Supplementary Note: Sequential Substitutions in a Nanobody Directed at Archaeal Rpo11

The target was DNA-directed RNA polymerase subunit Rpo11 from Archaea, and the binder was a nanobody; residues are numbered sequentially along each chain.

Target sequence: MPVKLLKNEGSELRLRLIGEDHTTLQLFRSRLNANPKVEYANYFTGHPDLDEPELFVRVKKGAKADKIVQDLCADIAKEFAGLAN

Starting nanobody sequence: QVQLVESGGGLVQPGGSLRLSCAASGFTISRAMMSWVRQAPGEGFEWVSSIFFFGFTADGDSAKGRFTTSRDDAKNTLYLQMSNLQPEDTGVYYCATITVRGNRPEFGSWGQGTQVTVSS

Predicted starting complex, target first:
Amino acid sequence: MPVKLLKNEGSELRLRLIGEDHTTLQLFRSRLNANPKVEYANYFTGHPDLDEPELFVRVKKGAKADKIVQDLCADIAKEFAGLAN
Amino acid sequence: QVQLVESGGGLVQPGGSLRLSCAASGFTISRAMMSWVRQAPGEGFEWVSSIFFFGFTADGDSAKGRFTTSRDDAKNTLYLQMSNLQPEDTGVYYCATITVRGNRPEFGSWGQGTQVTVSS
């Protein structure tokens, strides 16, 4: 069940994350909302049996939402790297 | 039950290439955060690369410019394409899931590893 890009228009990013774990989505929401360039981030669930959550991110003017998410992934990878070393 | 099975390792000459596979079962790989990690003989683990949902990747210093992490959603398989291999790349390569606990990433499931040997 794939990840689907629903919207990537500069300051907004919407991704459908079919079947994604709530704890992972909560991590991303928490980290994104702590970022000063992020205006709003949340995830939305549809019917629990359909397992179709969506991650939404809106960032401030002049920033790019996809880059901010990419940078967050890099930060998470660095934390993981510390566990491996 | 989550299982990860690495394959594709072997003996290769310096400068050579290998593609490692990590076949996943018990979860959908396209939604997962995953890493490649390696261990050289007598050393600790070294992070190689990670892939996230959305297809975003992050590479460790050892991987940058030489290794590419990807996945095939239809086969539920993670790949590590390695090129320009050197003797220092010798080791056992593992795939692992990244899980979340207490707002922090942690190691999840690990495979048993696949041996890569780079020698003349």

The structures and the effects on binding given here are all computed, plausible estimates from a predictive model that no experiment has tested.

Round 1. This round entered three swaps together, Phe52 to Tyr, Glu106 to Asp and Phe107 to Tyr; against the working design, the set was predicted to underperform. In the second binding loop, Phe52 had lain against the target's Cys73, Ile76 and Ala77. In the third, Phe107 had covered the target's Phe80, Leu83 and Ala84, while Glu106 made only marginal contact. The model could not settle any of the new side chains. Both Tyr swaps brought a polar hydroxyl to a largely nonpolar surface, a possible reason for the loss. The starting design was kept.

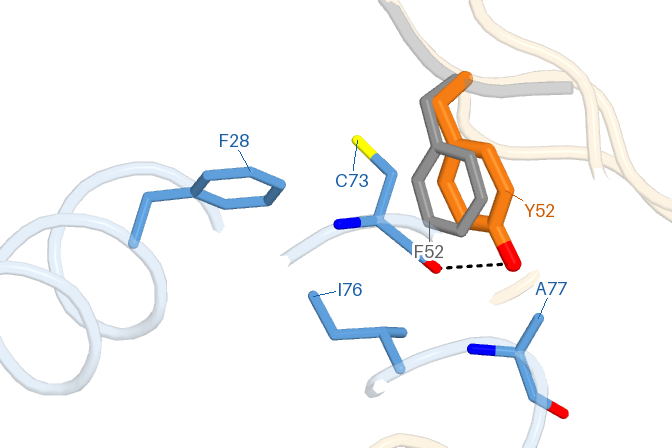
Close-up of Phe52 to Tyr beside the target's Phe28, Cys73, Ile76 and Ala77, with the old side chain in gray, the new one in orange and the target's residues in blue. In every panel, a dashed line is a polar contact in that particular model; the text counts only contacts that most of the models share.

Round 2. Per the model, Phe54 to Asp with Thr97 to Trp probably lowered affinity for the target, and by a large margin. Phe54, in the second loop, had rested on the target's Leu15, Leu17 and Val69, whereas Thr97, in the third, had only grazed the target's Phe80. Neither replacement was placed with confidence. A negative charge facing three aliphatic side chains is a likely contributor, although the pair was not separated. Neither swap was carried forward.

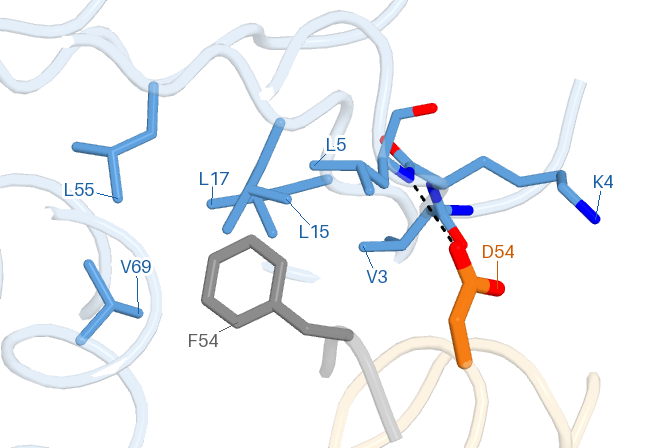
Close-up of Phe54 to Asp beside the target's Val3, Lys4, Leu5, Leu15, Leu17, Leu55 and Val69.

Round 3. Under Phe52 to Tyr and Ile98 to Gln, the interface with the target was predicted to become far weaker. Phe52 had filled the same nonpolar patch described in round 1, and Ile98, in the third loop, had packed against the target's Phe80. The positions of both new side chains remained uncertain. Each swap added polarity where the binder had met the target with hydrocarbon, which may account for the drop. The working design stayed as it was.

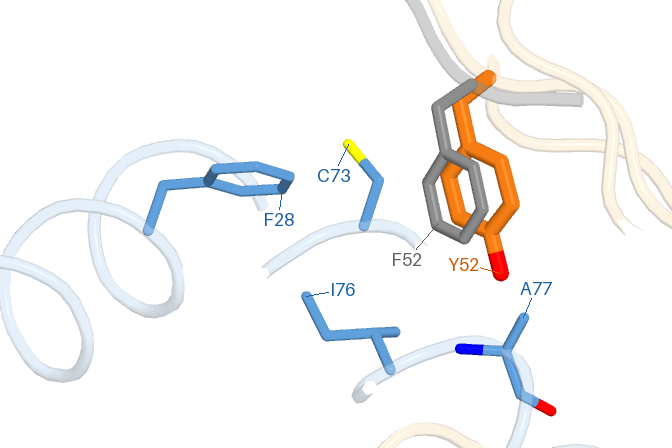
Close-up of Phe52 to Tyr, as tried in this round, beside the target's Phe28, Cys73, Ile76 and Ala77.

Round 4. The next set combined Arg31 to Phe, Ala32 to His and Pro105 to Glu; measured against the working design, it was predicted to underperform. In the first loop, Arg31 had hydrogen-bonded through its side chain to the backbone of the target's Ile18 and packed on Ile18 and Gly19; its neighbor Ala32 had no stable contact. Pro105, in the third loop, had touched the target's Ile76 and Glu79. No reliable arrangement emerged for the new residues. Glu105 would have brought a negative charge near the target's own Glu79, so repulsion is one plausible cause. The set was dropped.

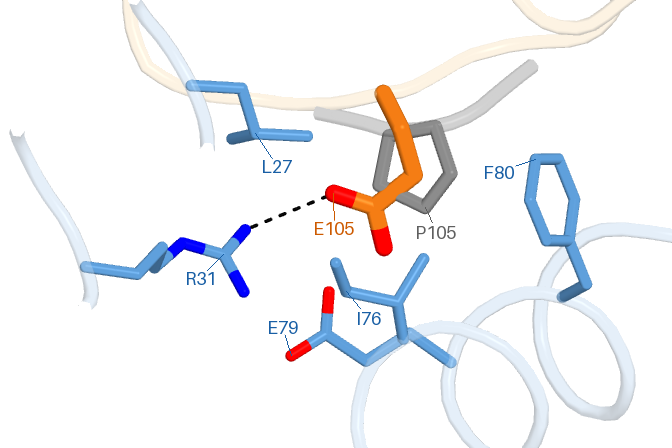
Close-up of Pro105 to Glu beside the target's Leu27, Arg31, Ile76, Glu79 and Phe80.

Round 5. Per the model, Arg31 to Lys probably did not alter affinity for the target to any meaningful degree. Lys31 kept its packing on the target's Gly19 but gave up the hydrogen bond to the backbone of Ile18 and the packing on that residue. As this swap was tested alone, it suggests that the lost hydrogen bond had contributed little. With nothing gained, Arg31 was retained.

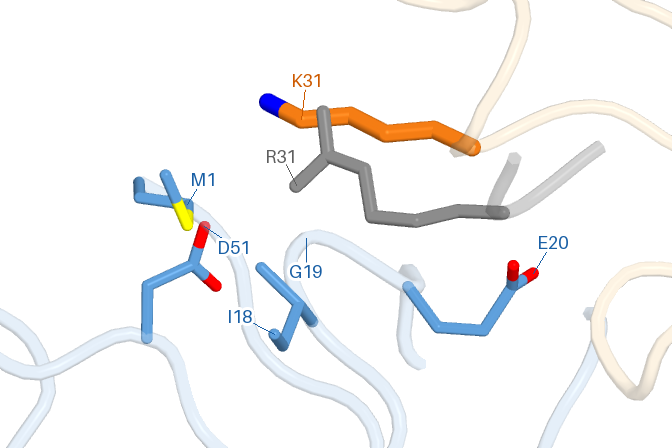
Close-up of Arg31 to Lys beside the target's Met1, Ile18, Gly19, Glu20 and Asp51.

Round 6. Under Arg31 to Met and Val100 to Tyr, the interface with the target was predicted to become weaker. Arg31 had made the contacts with the target's Ile18 and Gly19 already described. Val100, in the third loop, had nestled against the target's Thr23, Thr24 and Leu27. Both replacements lacked a dependable placement. Tyr is much larger than Val and may not have fitted the space, but the round could not divide the loss between the two positions. The working design was unchanged.

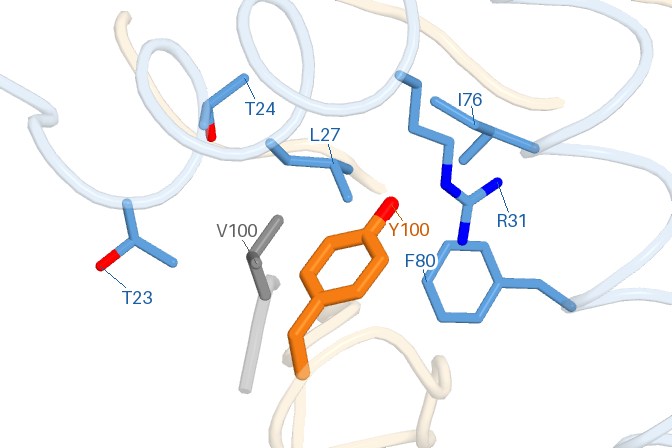
Close-up of Val100 to Tyr beside the target's Thr23, Thr24, Leu27, Arg31, Ile76 and Phe80.

Round 7. Here Met33 to Val was paired with Phe52 to Met; in comparison with the working design, the pair was predicted to underperform. Met33, in the first loop, had contacted the target's Thr24 and Phe28, and Phe52 had covered Cys73, Ile76 and Ala77. The model was unsure where either new side chain would sit. Val is shorter than Met, and Met lacks the flat ring of Phe, so both sites may have been filled less well. Neither swap was kept.

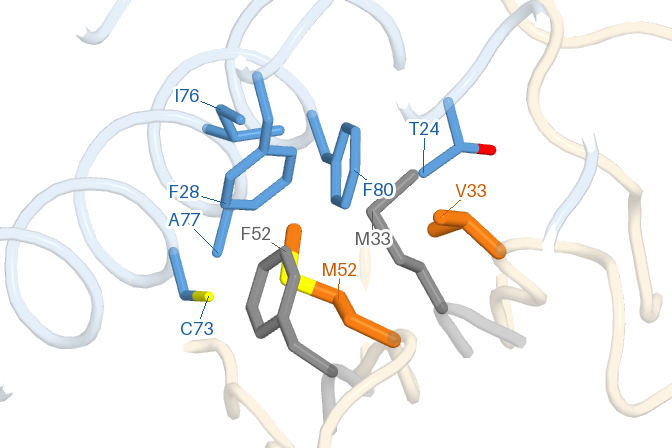
Close-up of Phe52 to Met and Met33 to Val beside the target's Thr24, Phe28, Cys73, Ile76, Ala77 and Phe80.

Round 8. Per the model, Phe107 to Val probably boosted affinity for the target. The smaller side chain still packed on the target's Phe80, Leu83 and Ala84, the same residues that Phe107 had touched, and the binder's framework residue Val37 gained a contact with Phe80. Because the swap stood alone, the predicted gain belongs to it. Relief of crowding is a reasonable inference. Val107 was carried into the working design.

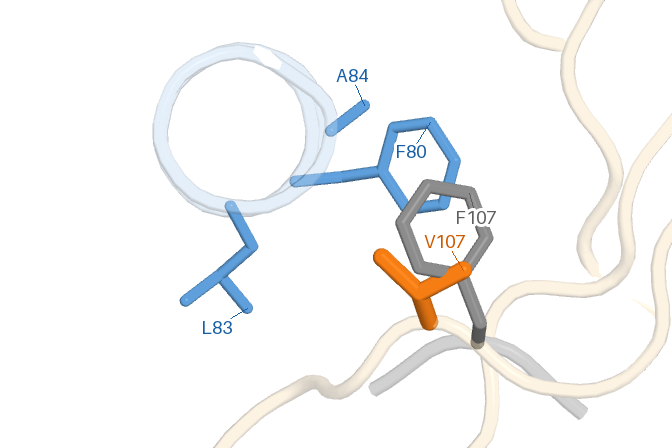
Close-up of Phe107 to Val beside the target's Phe80, Leu83 and Ala84.

Round 9. Under Arg31 to Ile and Phe52 to Met, the interface with the target was predicted to become far weaker. Ile31 kept the contact with the target's Gly19 and added one with Pro2. Met52 still reached Cys73 and Ile76 but lost Ala77. Elsewhere, the binder's Asn103 lost a hydrogen bond to the target's Ser30, and Val107 lost Leu83 and Ala84. The poorer cover from Met52 may have mattered most, though the pair was not separated. The working design held.

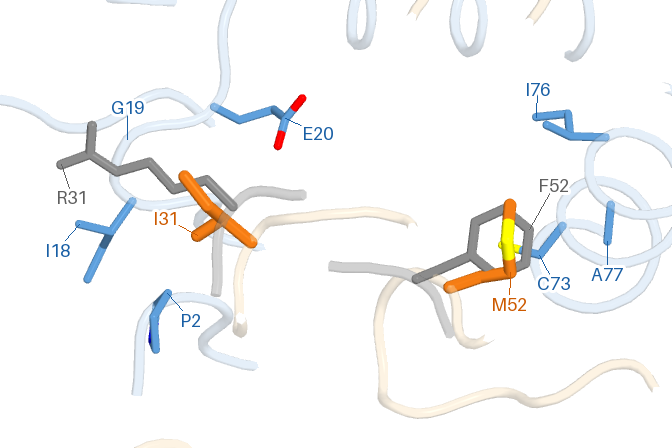
Close-up of Phe52 to Met and Arg31 to Ile beside the target's Pro2, Ile18, Gly19, Glu20, Cys73, Ile76 and Ala77.

Round 10. The swaps Phe53 to Lys, Phe56 to Ser and Asn103 to Asp were made together; set against the working design, they were predicted to underperform badly. Phe53, in the second loop, had packed on the target's Val3, Leu17, Glu20, Thr24 and Phe28. Phe56 had covered Val69, Gln70 and Cys73, and Asn103 had hydrogen-bonded to Ser30. None of the replacements settled into a trustworthy position. The removal of two large aromatic side chains at once probably cost much nonpolar contact. All three swaps were discarded.

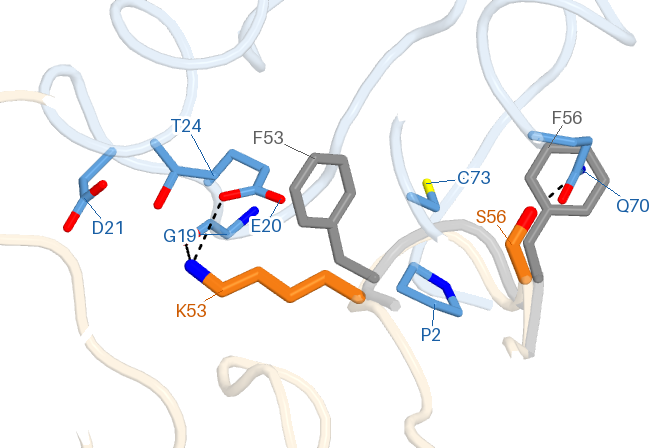
Close-up of Phe53 to Lys and Phe56 to Ser beside the target's Pro2, Gly19, Glu20, Asp21, Thr24, Gln70 and Cys73.

Round 11. Per the model, Ser50 to Glu, Phe53 to Trp and Val100 to Ile probably lowered affinity for the target, again by a large margin. Ser50, in the second loop, had come only slightly within reach of the target's Ala77; Phe53 had packed as in round 10, and Val100 had touched Thr23 and Leu27. The new side chains could not be located with confidence. All three were larger than those they replaced, and Glu50 was also charged, so poor fit is a fair guess. The working design did not change.

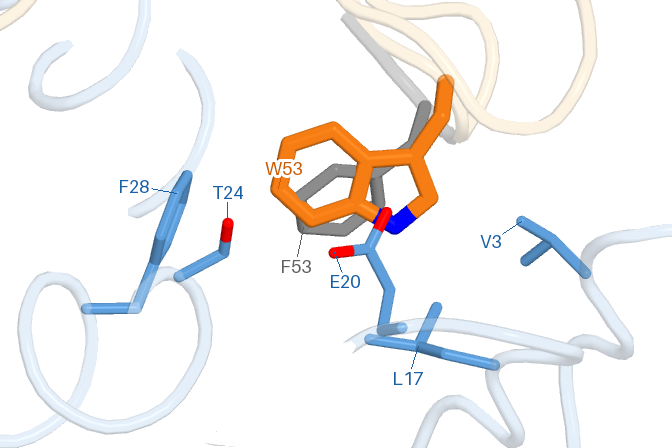
Close-up of Phe53 to Trp beside the target's Val3, Leu17, Glu20, Thr24 and Phe28.

Round 12. Under Ser35 to Asn and Thr57 to Ser, the interface with the target was predicted to become weaker. Asn35, in the first loop, still packed on the target's Phe80, and the backbone of residue 57, in the second, still hydrogen-bonded to Gln70. The only recorded loss was the contact between the binder's Val107 and the target's Ala84. These contacts do not fully explain the result; the larger, more polar Asn35 may have suited Phe80 less well. Ser35 and Thr57 were retained.

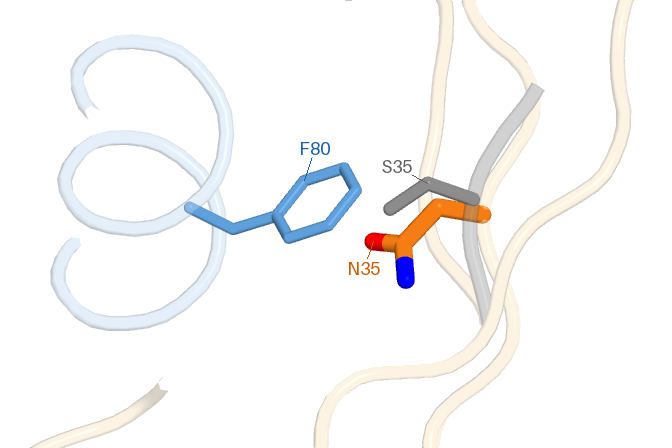
Close-up of Ser35 to Asn beside the target's Phe80.

Round 13. Ser35 to Phe, Ser50 to Val and Ile98 to Ser formed the next set; beside the working design, it was predicted to underperform by a wide margin. Phe35 packed on the target's Ala77 and Phe80, Val50 gained Ala77, and Ser98 kept Phe80. The binder's Phe45 and Trp47 also picked up contacts, at Ala84 and Asn85 and at Lys78 respectively. Yet Val37 and Trp47 lost Phe80, and Phe52 lost Ala77. The bulk of Phe35 may have pushed neighbors out of place. The set was rejected.

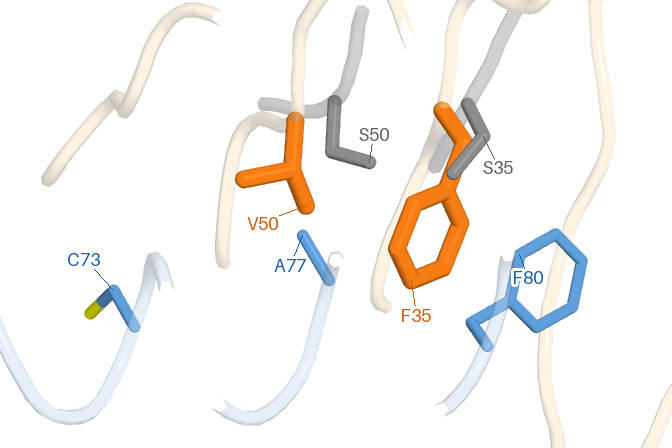
Close-up of Ser35 to Phe and Ser50 to Val beside the target's Cys73, Ala77 and Phe80.

Round 14. Per the model, Arg31 to Val with Phe56 to Gly probably lowered affinity for the target substantially. Arg31 had packed on the target's Gly19, and Phe56 on Val69, Gln70 and Cys73. The model offered no firm position for either replacement. Gly has no side chain with which to cover the patch under residue 56, a likely source of loss, though Val31 may have contributed. Both original residues stayed.

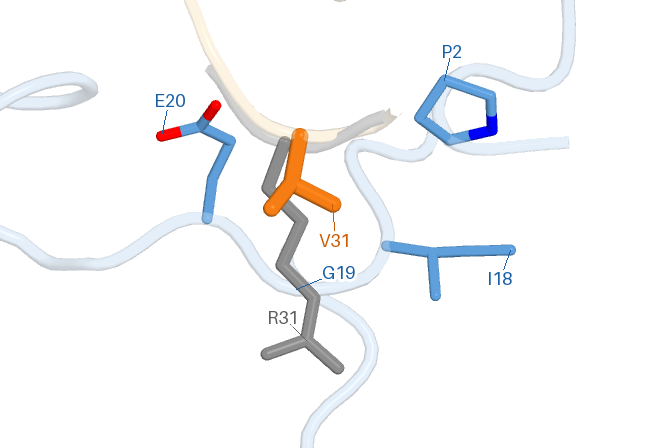
Close-up of Arg31 to Val beside the target's Pro2, Ile18, Gly19 and Glu20.

Round 15. Under Phe52 to Leu, the interface with the target was predicted to become far weaker. Leu52 still packed on the target's Cys73 and Ala77 but lost Ile76. The binder's Val37 and Trp47 lost Phe80, and the backbone of Thr57 lost its hydrogen bond to Gln70. New contacts from Phe53 to Leu25 and from Phe54 to Val3 did not compensate. This was a lone swap, so the loss can be assigned to position 52, where the broad aromatic ring of Phe appeared to matter. Phe52 was kept.

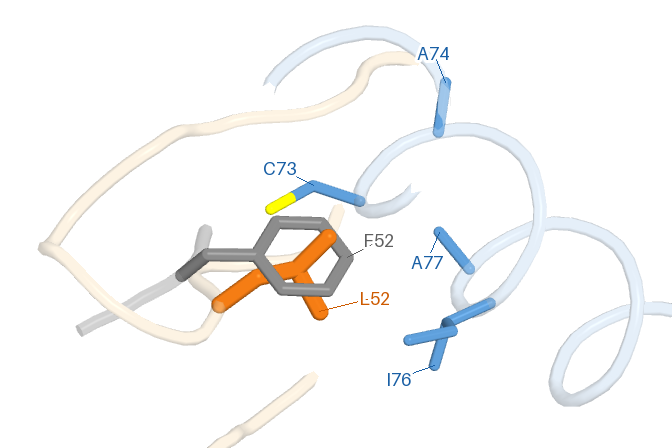
Close-up of Phe52 to Leu beside the target's Cys73, Ala74, Ile76 and Ala77.

Round 16. This round joined Ser35 to Gln, Phe52 to Pro and Val107 to Ile; relative to the working design, the trio was predicted to underperform strongly. Ser35 had packed on the target's Phe80, Phe52 on Cys73, Ile76 and Ala77, and Val107 on Phe80, Leu83 and Ala84. The replacements were all left without a clear placement. Pro52 could not supply the aromatic surface of Phe, which probably hurt, but the other two swaps cannot be excluded. The working design was left alone.

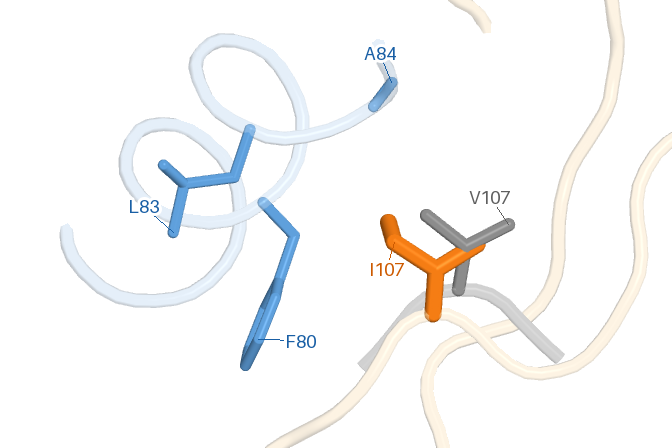
Close-up of Val107 to Ile beside the target's Phe80, Leu83 and Ala84.

Round 17. Per the model, Phe54 to Ala, Pro105 to Ile and Glu106 to Ala probably boosted affinity for the target. Ala54 kept only Leu15 of the target residues that Phe54 had touched (Leu15, Phe28, Val69 and Cys73), but the neighboring Phe53 gained Leu15 and Leu55 while losing Thr24. Ile105 held Ile76 and Glu79 and added Phe80 and Leu83. Ala106 remained peripheral, and the hydrogen bond from Asn103 to Ser30 disappeared. The added nonpolar contact at Ile105 is a plausible reason, but the three swaps were not separated. All were carried forward.

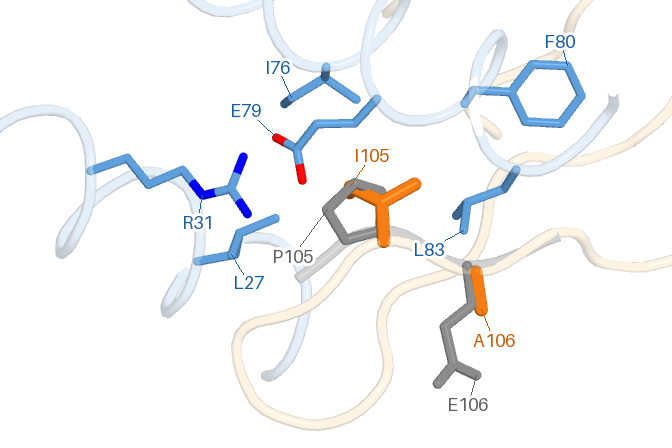
Close-up of Pro105 to Ile and Glu106 to Ala beside the target's Leu27, Arg31, Ile76, Glu79, Phe80 and Leu83.

Round 18. Under Phe56 to Tyr and Asn103 to Leu, the interface with the target was predicted to become stronger. Tyr56 kept the packing of Phe56 on the target's Val69, Gln70 and Cys73 and added a hydrogen bond to Asp66. Leu103 exchanged a backbone hydrogen bond to the target's Arg31 for packing on Gln26 and Ser30. The binder's Ser30 also gained contact with Met1, while Ala96 lost Phe80. Tyr56 probably helped by adding a polar contact without giving up its aromatic ring, although Leu103 may share the credit. Both swaps joined the working design.

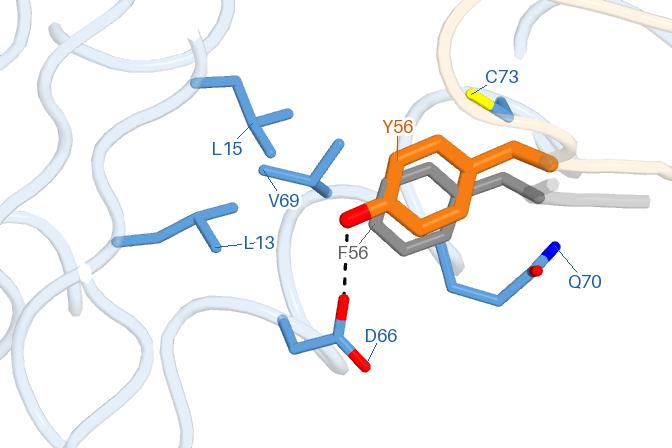
Close-up of Phe56 to Tyr beside the target's Leu13, Leu15, Asp66, Val69, Gln70 and Cys73.

Round 19. Met33 to Leu, Tyr56 to Arg and Leu103 to Pro were entered as one set; against the working design, it was predicted to underperform by a large margin. Leu33 still packed on the target's Thr24. Arg56 formed a salt bridge with Asp66 and a hydrogen bond to Gln70, but lost its packing on Cys73. Pro103 gave up Gln26 and Ser30 for a backbone hydrogen bond to Arg31. The new charge pairing may not have repaid the lost aromatic and nonpolar contact. None of the three was adopted.

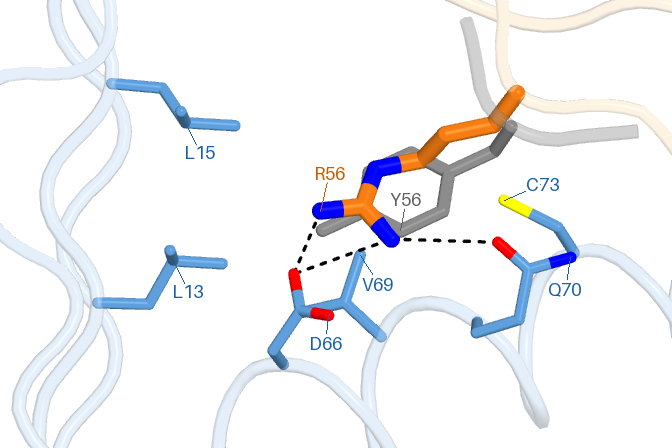
Close-up of Tyr56 to Arg beside the target's Leu13, Leu15, Asp66, Val69, Gln70 and Cys73.

The best design was therefore the one reached in round 18, which differed from the start by Phe54 to Ala, Phe56 to Tyr, Asn103 to Leu, Pro105 to Ile, Glu106 to Ala and Phe107 to Val. It was predicted to bind far better than the starting nanobody.

Best nanobody sequence: QVQLVESGGGLVQPGGSLRLSCAASGFTISRAMMSWVRQAPGEGFEWVSSIFFAGYTADGDSAKGRFTTSRDDAKNTLYLQMSNLQPEDTGVYYCATITVRGLRIAVGSWGQGTQVTVSS

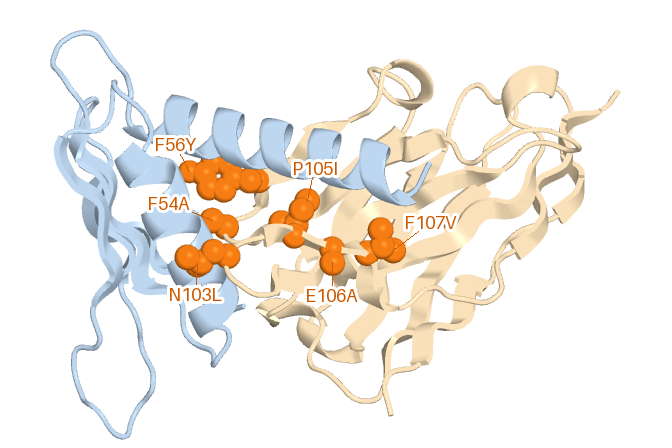
The whole complex of the best design, with the target in pale blue, the binder in pale orange and the side chains that differ from the start as orange spheres.

Taken together, the predictions favored a binder that covered the target's nonpolar helical surface, centered on Cys73, Ile76, Ala77 and Phe80, with closely fitted side chains. Binder position 52 called for Phe: Leu alone was predicted to be much worse, and Tyr, Met and Pro appeared only in losing sets. Position 107 favored Val, whose gain over Phe was shown in isolation; Tyr and Ile there both belonged to losing sets.

Other preferences were less certain because swaps came together. Position 56 appeared to suit Tyr, which combined aromatic packing with a hydrogen bond to the target's Asp66; Ser, Gly and Arg all featured in losing sets. Position 53 was best left as Phe, since neither Lys nor Trp came through. Position 54 accepted small, nonpolar Ala in a winning set, whereas Asp was in a losing one. Ile at 105 and Leu at 103 accompanied gains, while Glu at 105 and Asp or Pro at 103 accompanied losses.

Several positions favored restraint. Ser35, Ile98, Val100 and Met33 were never improved by the swaps tried. Position 31 tolerated Lys in place of Arg, but its nonpolar replacements occurred only in losing sets. The predictions advised against placing charge on nonpolar patches, adding bulk where the fit was already close, or trading aromatic cover for a salt bridge. They also warned against judging a swap by new contacts alone, since some sets that gained contacts were still predicted to bind much less well.